Biochemist: How does a binder grip a surface that mixes acidic and basic side chains with greasy aromatic rings? That is the problem posed by the KH-like domain of the GTPase Der from Heliobacterium modesticaldum.

Target: RRISTSVLNELLADIQRVTPAPTDRGRRLKILFVTQTAVKPPTFVFFVNDEDLFHFSYRRHVENRFRETFGFEGVPMRFFIRERE

Starting nanobody: QVQLQESGGGLVEAGGSLRLSCLGSGLTSSILEYGWFRQAPGKEREFVASILRRSGITNYADSVKGRFTISRDNAKNTVYLQMSSLKPEDTAVYYCAGRLRRGLIVWGQGTQVTVSS

Backbone model:
Amino acid sequence: RRISTSVLNELLADIQRVTPAPTDRGRRLKILFVTQTAVKPPTFVFFVNDEDLFHFSYRRHVENRFRETFGFEGVPMRFFIRERE
Amino acid sequence: QVQLQESGGGLVEAGGSLRLSCLGSGLTSSILEYGWFRQAPGKEREFVASILRRSGITNYADSVKGRFTISRDNAKNTVYLQMSSLKPEDTAVYYCAGRLRRGLIVWGQGTQVTVSS
């Protein structure tokens, strides 16, 4: 199943607005953009300011929101991270 | 390249304690963050605790706060999970994980923890 890029990025913006990432030594993760690159399994690439900041705890939060919102419970999803500066 | 191996699982009574270890080998300097996850039968794998390799900053799932402590010894390439006040609900296979660059994750094979009532 493919989710449109605009829908993905609307959810991404809402996630970060409602639950901002924790700061790490004065820096905060910003997830700038997401796109889906495959459907079997659903595969997403997140573009971020600093991938060192994408800690397991916040990554889990983002993954759970994606599963809930798009009906991917029990579905293996792949998440890839790229830095953008 | 990077490999993780858990140990220390077993059977323990409710209210008891158990310490899990995770030995890293290979290119362990590439690990940004260590984590412990667990999976009970019929459930999805869930986050338990994590620690940043360099800074040592920790995070815990709400269900284990105050009962579990993650720590690491970089000289020994080992991560620990000290579990206390164990409950039957903590019964699961526990996995050690390492977060690498580009979103890649290395997993151990898992160790069984069984908490009897």

Structural biologist: The complexes are modelled, so structures and binding outcomes alike are predictions rather than measurements. Numbering runs sequentially along each chain, not by an antibody scheme. Each trial mutates the parent, the best design so far.

Biochemist: Does R99I impair binding?

Structural biologist: Yes, severely, the predictions say. Arg99 in the binder's CDR3 hydrogen-bonds to the target backbone at Glu51, Asp52 and Phe54, and rests against Phe56. Isoleucine's side chain cannot donate hydrogen bonds, which probably explains why no reliable binding mode emerges.

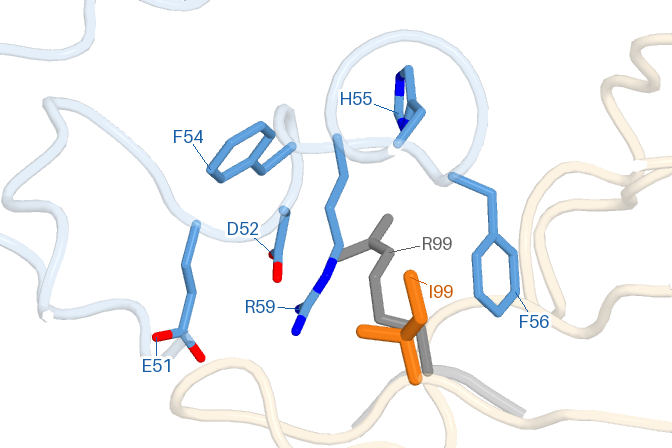
R99I near target Glu51, Asp52, Phe54 and Phe56, with the old side chain gray, the new orange and target residues blue. Each close-up shows one of several predicted models, with close polar atoms joined by dashes; the text counts only contacts that most of the models share.

Biochemist: Does R101M weaken or strengthen binding?

Structural biologist: It is predicted to weaken it. CDR3's Arg101 lies against target Glu51 and forms a salt bridge with it. Methionine is long but neutral, and the variant's placement becomes uncertain, suggesting that the charge matters.

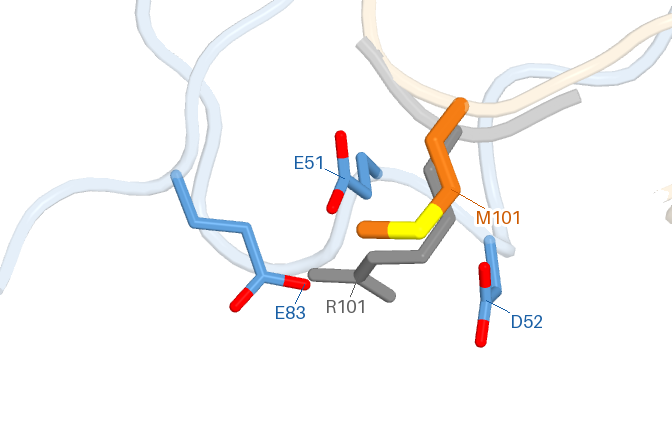
R101M beside target Glu51 and Asp52.

Biochemist: How does L52F alter recognition?

Structural biologist: Modelled recognition worsens. Leu52 in CDR2 sits against target His55. A rigid ring may fit there less easily, though the variant's orientation is too uncertain to tell.

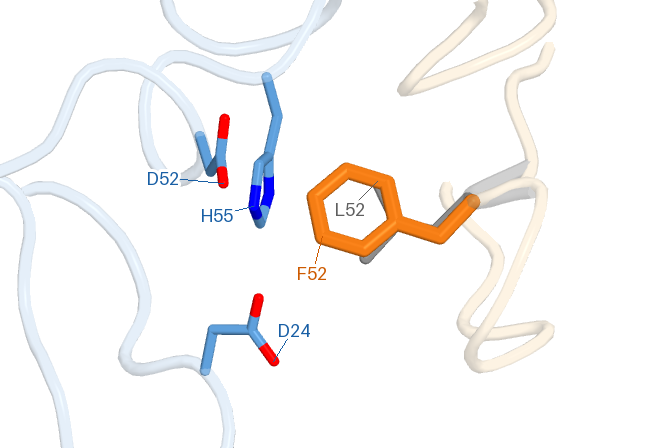
L52F near target Asp24, Asp52 and His55.

Biochemist: Imagine the parent with E33I/R99I. How would affinity compare?

Structural biologist: Predicted affinity is far lower, with no dependable docking. CDR1's Glu33 touches target His55 and Phe56 and hydrogen-bonds to the latter's backbone. R99I alone is already very damaging, so Glu33's share is unclear.

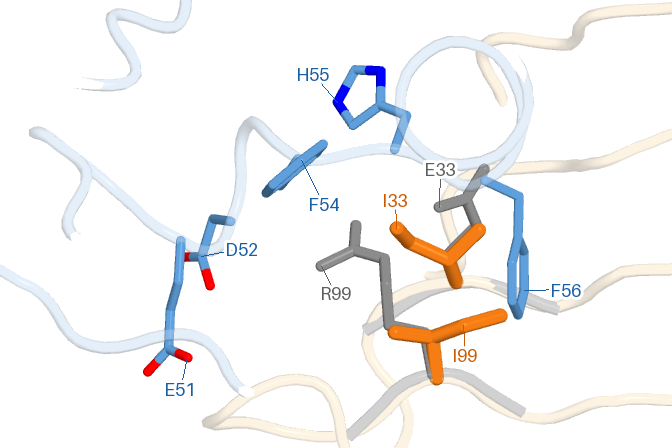
E33I/R99I overlaid on the parent's pose, near target Glu51, His55 and Phe56.

Biochemist: Which way does L104Y move binding?

Structural biologist: Upward, in the predictions, so it becomes the parent. Both residues at this CDR3 position lean on target Phe80, but an aromatic ring plausibly suits that neighbour better. Elsewhere, binder Arg45 gains a backbone hydrogen bond to target Arg60, while binder Glu44 and Asn59 lose their contacts with target Arg67 and Ser57, respectively.

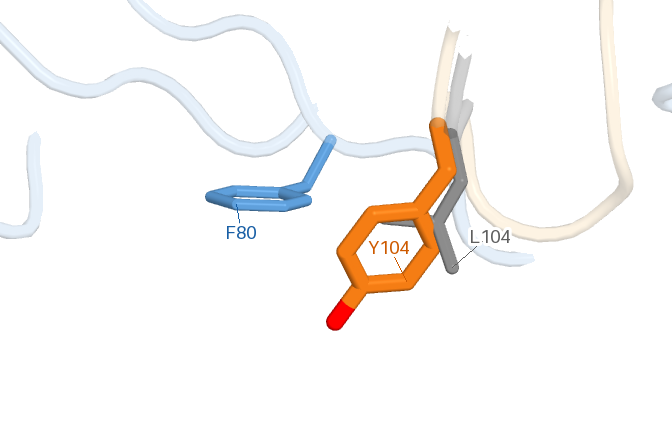
L104Y beside target Phe80.

Biochemist: Gain, loss or no change from R99V/G103Q?

Structural biologist: A large predicted loss, without a settled complex. Valine, like isoleucine, cannot replace Arg99's hydrogen bonds. CDR3's Gly103 hydrogen-bonds through its backbone to target Arg59, but glutamine's effect cannot be separated out.

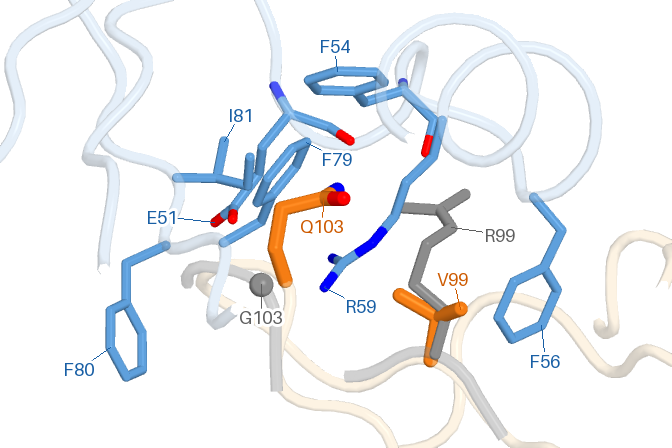
R99V/G103Q overlaid on the parent's pose, near target Glu51, Phe56 and Arg59.

Biochemist: Does E33S impair binding?

Structural biologist: Yes, predicted binding falls sharply and the docking is unreliable. Serine is polar, but probably too short to reach the target's Phe56 backbone or cover His55 as glutamate does.

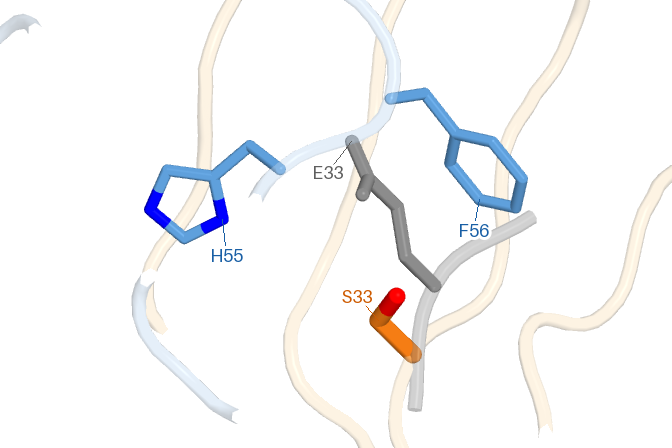
E33S beside target His55 and Phe56.

Biochemist: Does S50Y weaken or strengthen binding?

Structural biologist: It weakens predicted binding. CDR2's Ser50 touches target Phe56; tyrosine also reaches target Ser57 and His55, hydrogen-bonding to the histidine. Binder Ile57 picks up target Arg25, but Arg99 leaves target Phe54 and Arg101 loses a salt bridge to target Asp52. Perhaps the bulk shifts the binder unfavorably, despite the added contacts.

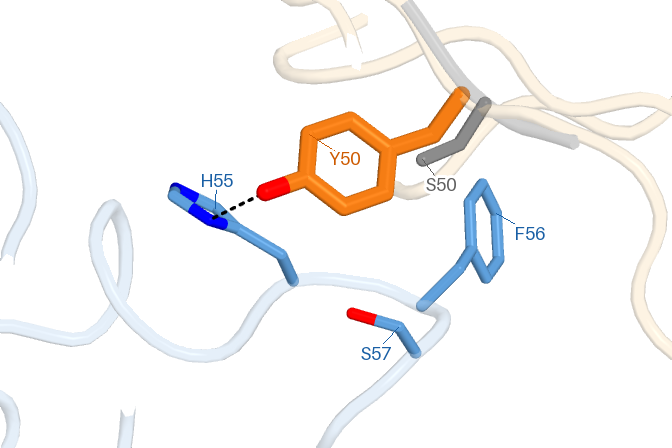
S50Y near target His55, Phe56 and Ser57.

Biochemist: How does I105W alter recognition?

Structural biologist: Computed recognition becomes far worse, with no trustworthy orientation. CDR3's Ile105 nestles against target Phe56 and Arg59, where tryptophan is probably too large.

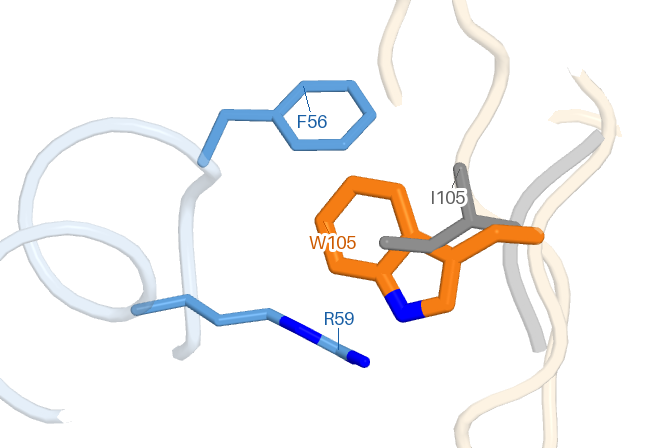
I105W overlaid on the parent's pose, beside target Phe56 and Arg59.

Biochemist: How would affinity compare with Y104T?

Structural biologist: It is expected to be lower. Threonine gives up tyrosine's contact with target Phe80 and merely grazes Arg59, so this position seems to need a larger hydrophobic surface.

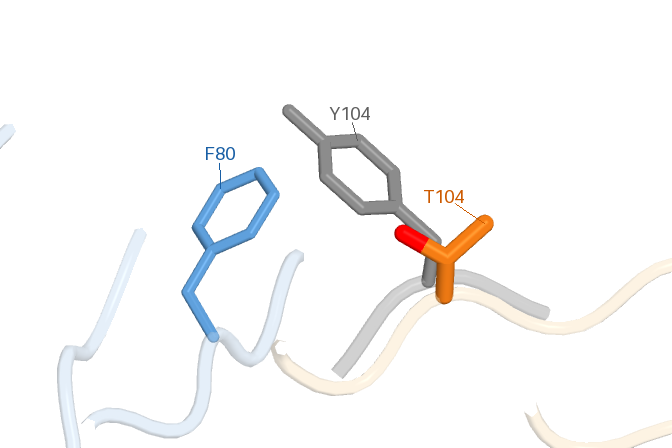
Y104T near target Phe80.

Biochemist: Which way does G103N move binding?

Structural biologist: Downward, as modelled. Asparagine meets target Ile81, but glycine's backbone bond to Arg59 disappears. Binder Arg99 loses its bond to target Glu51, Arg101 stops lying against that residue, and the contact changes that accompanied L104Y reverse. A side chain here may displace the loop.

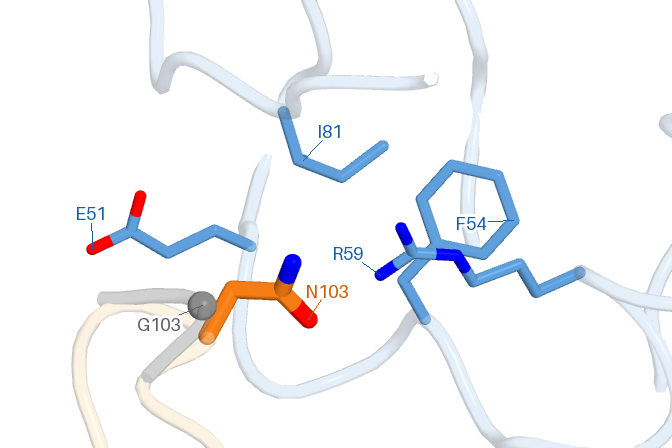
G103N with the parent overlaid on the new pose, near target Glu51, Arg59 and Ile81.

Biochemist: Gain, loss or no change from R99I/Y104K?

Structural biologist: A large computed loss, with no convincing complex. The pair removes both the arginine that bonds to the target backbone and the ring against target Phe80. R99I could account for it alone.

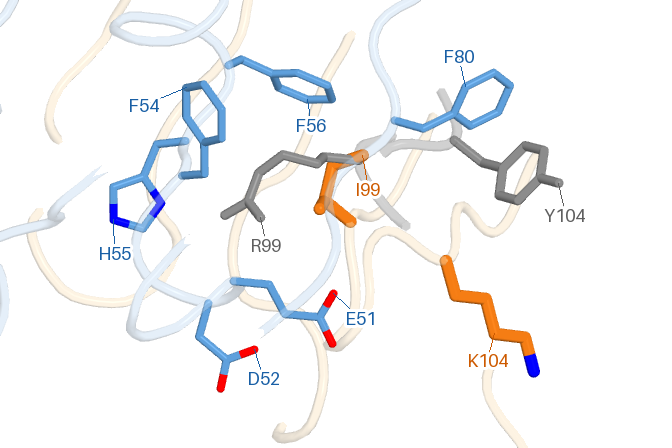
R99I/Y104K near target Glu51, Phe56 and Phe80.

Biochemist: Does Y104K by itself impair binding?

Structural biologist: Yes, the predicted damage is severe, and the placement is again uncertain. Lysine puts a flexible, charged chain beside target Phe80, presumably a poor substitute for leucine or tyrosine.

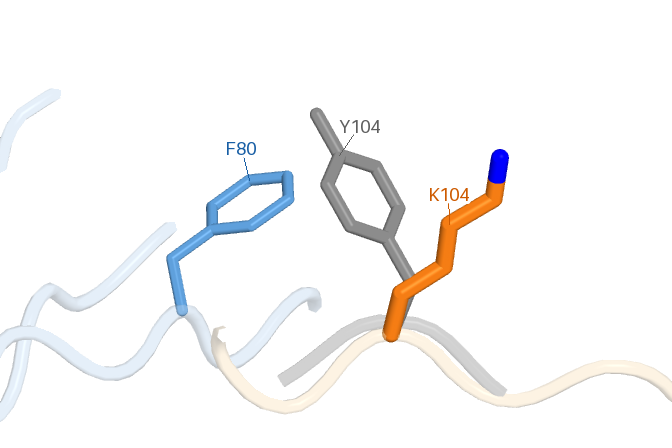
Y104K overlaid on the parent's pose, beside target Phe80.

Biochemist: Does I57T/R102Y weaken or strengthen binding?

Structural biologist: It strengthens predicted binding, and both mutations enter the parent. Position 57 in CDR2 only brushes target Asp24, before and after. In CDR3, tyrosine keeps Arg102's backbone bonds to target Glu51 and Ile81 while removing a positive charge near target Arg82. That may relieve repulsion, but neither mutation is isolated. The Arg99 and Arg101 contacts lost with S50Y go here too, so they seem dispensable.

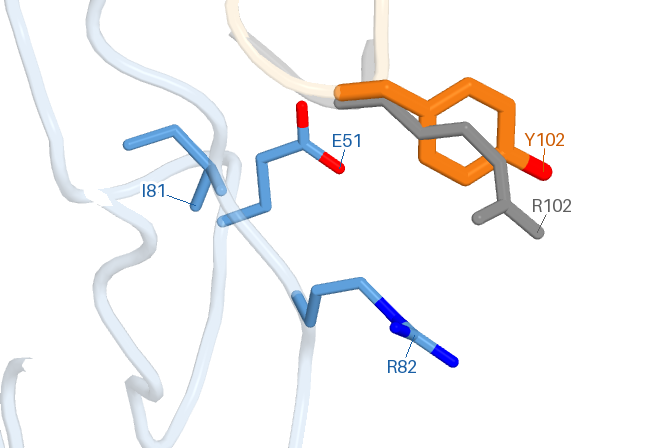
R102Y near target Glu51, Ile81 and Arg82.

Biochemist: How does G98N/Y102R alter recognition?

Structural biologist: Modelled recognition is essentially unchanged, and the parent stays. CDR3's position 98 hardly meets target Phe56 either way. Arg102 keeps the backbone bonds and restores the charge near target Arg82, so either that repulsion is minor or Asn98 offsets it.

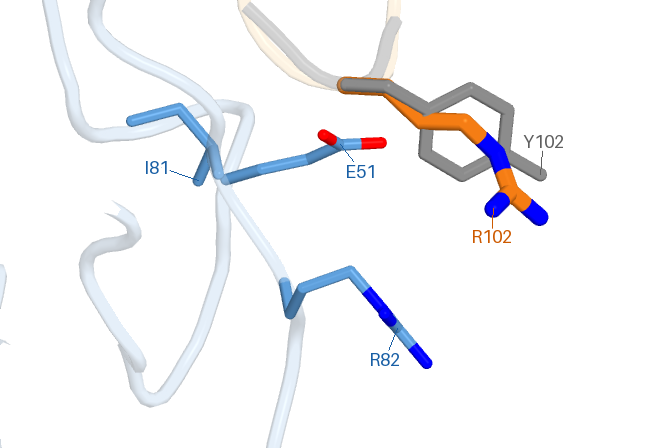
Y102R near target Glu51, Ile81 and Arg82.

Biochemist: How would affinity compare with T57N/G98I?

Structural biologist: Predicted affinity is comparable, so neither is kept. Asn57 skims target Thr23 as well as Asp24, and Ile98 stays marginal to Phe56. Binder Ser55 gains a hydrogen bond to target Asp24, while Leu52 loses target His55.

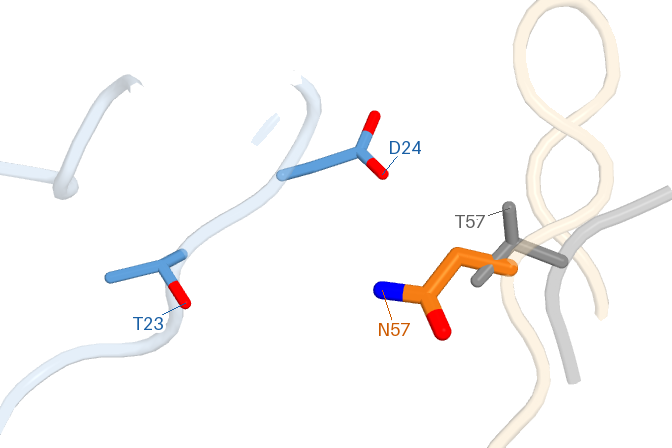
T57N near target Thr23 and Asp24.

Biochemist: Which way does G98Y move binding?

Structural biologist: Upward, by prediction, and it joins the parent. Tyrosine, like glycine, scarcely reaches target Phe56. Binder Ser55 gains the bond to target Asp24, but that also appears in the previous trial without a net benefit. The contacts don't explain this gain.

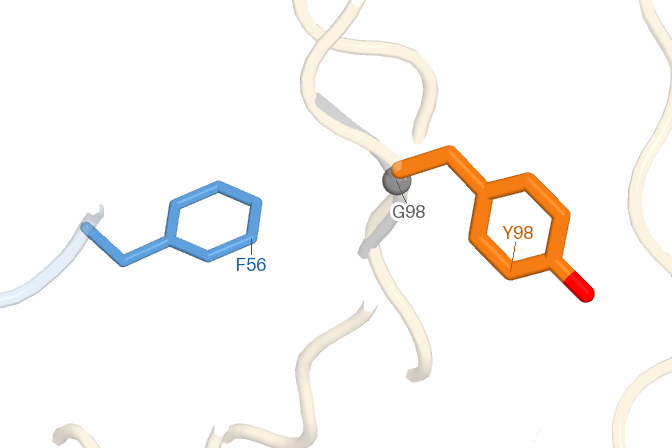
G98Y near target Phe56.

Biochemist: Gain, loss or no change from T57Y/Y104T?

Structural biologist: A predicted loss. The parent's Thr57 now hydrogen-bonds to target Asp24. Tyrosine instead bonds to the target's Thr23 backbone and lies against Asp24 and His55, while binder Ser55 loses its bond. Thr104 makes no lasting contact. Y104T is harmful alone, so Tyr57 cannot be judged.

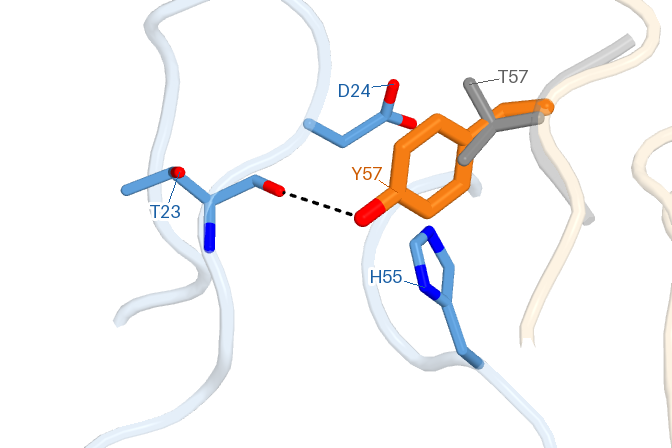
T57Y near target Thr23, Asp24 and His55.

Biochemist: Does T58K impair binding?

Structural biologist: No, predicted binding stays about level, and the parent stands. Neither residue at this CDR2 position holds any persistent contact with the target.

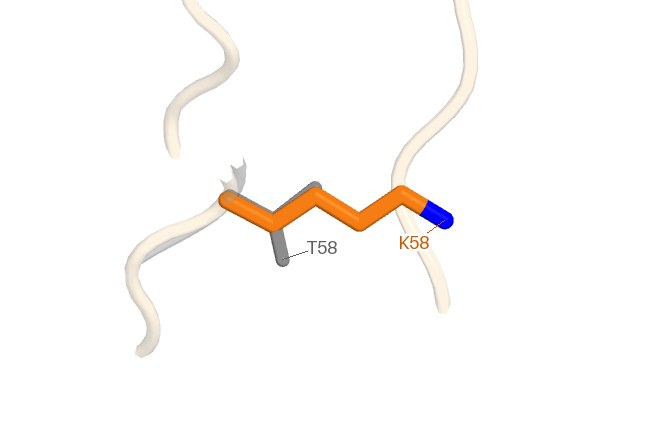
T58K, with no target residue close enough to draw.

Biochemist: Which design is best overall, and what does this target want?

Structural biologist: The best carries I57T/G98Y/R102Y/L104Y. It is predicted to bind far better than the start, with moderate confidence in the interface.

Final nanobody: QVQLQESGGGLVEAGGSLRLSCLGSGLTSSILEYGWFRQAPGKEREFVASILRRSGTTNYADSVKGRFTISRDNAKNTVYLQMSSLKPEDTAVYYCAYRLRYGYIVWGQGTQVTVSS

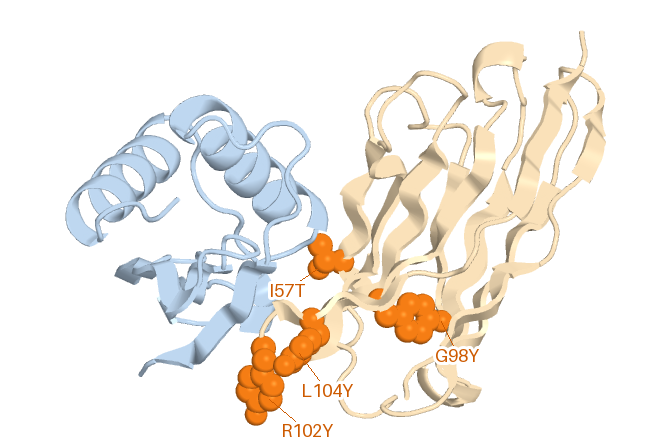
The final complex, with the target pale blue, the binder pale orange and side chains that differ from the start as orange spheres.

Structural biologist: The predictions favor surrounding target Phe56 with the binder's Glu33, Phe37, Phe47, Ala97, Arg99 and Ile105. They favor long polar side chains that reach the target backbone, Arg99 and Glu33, and a positive Arg101 opposite target Glu51. Binder position 104 does best with an aromatic ring against target Phe80, and 103 with glycine. Position 102 bonds through its backbone and accommodates tyrosine or arginine. At the edge, the binder's small polar Ser55 and Thr57 meet target Asp24, and Tyr98 helps for unclear reasons.

On the binder, the predictions argue against aliphatic replacements at 99, shortening 33, neutralizing 101, threonine or lysine at 104, and bulky rings at 50, 52 or 105.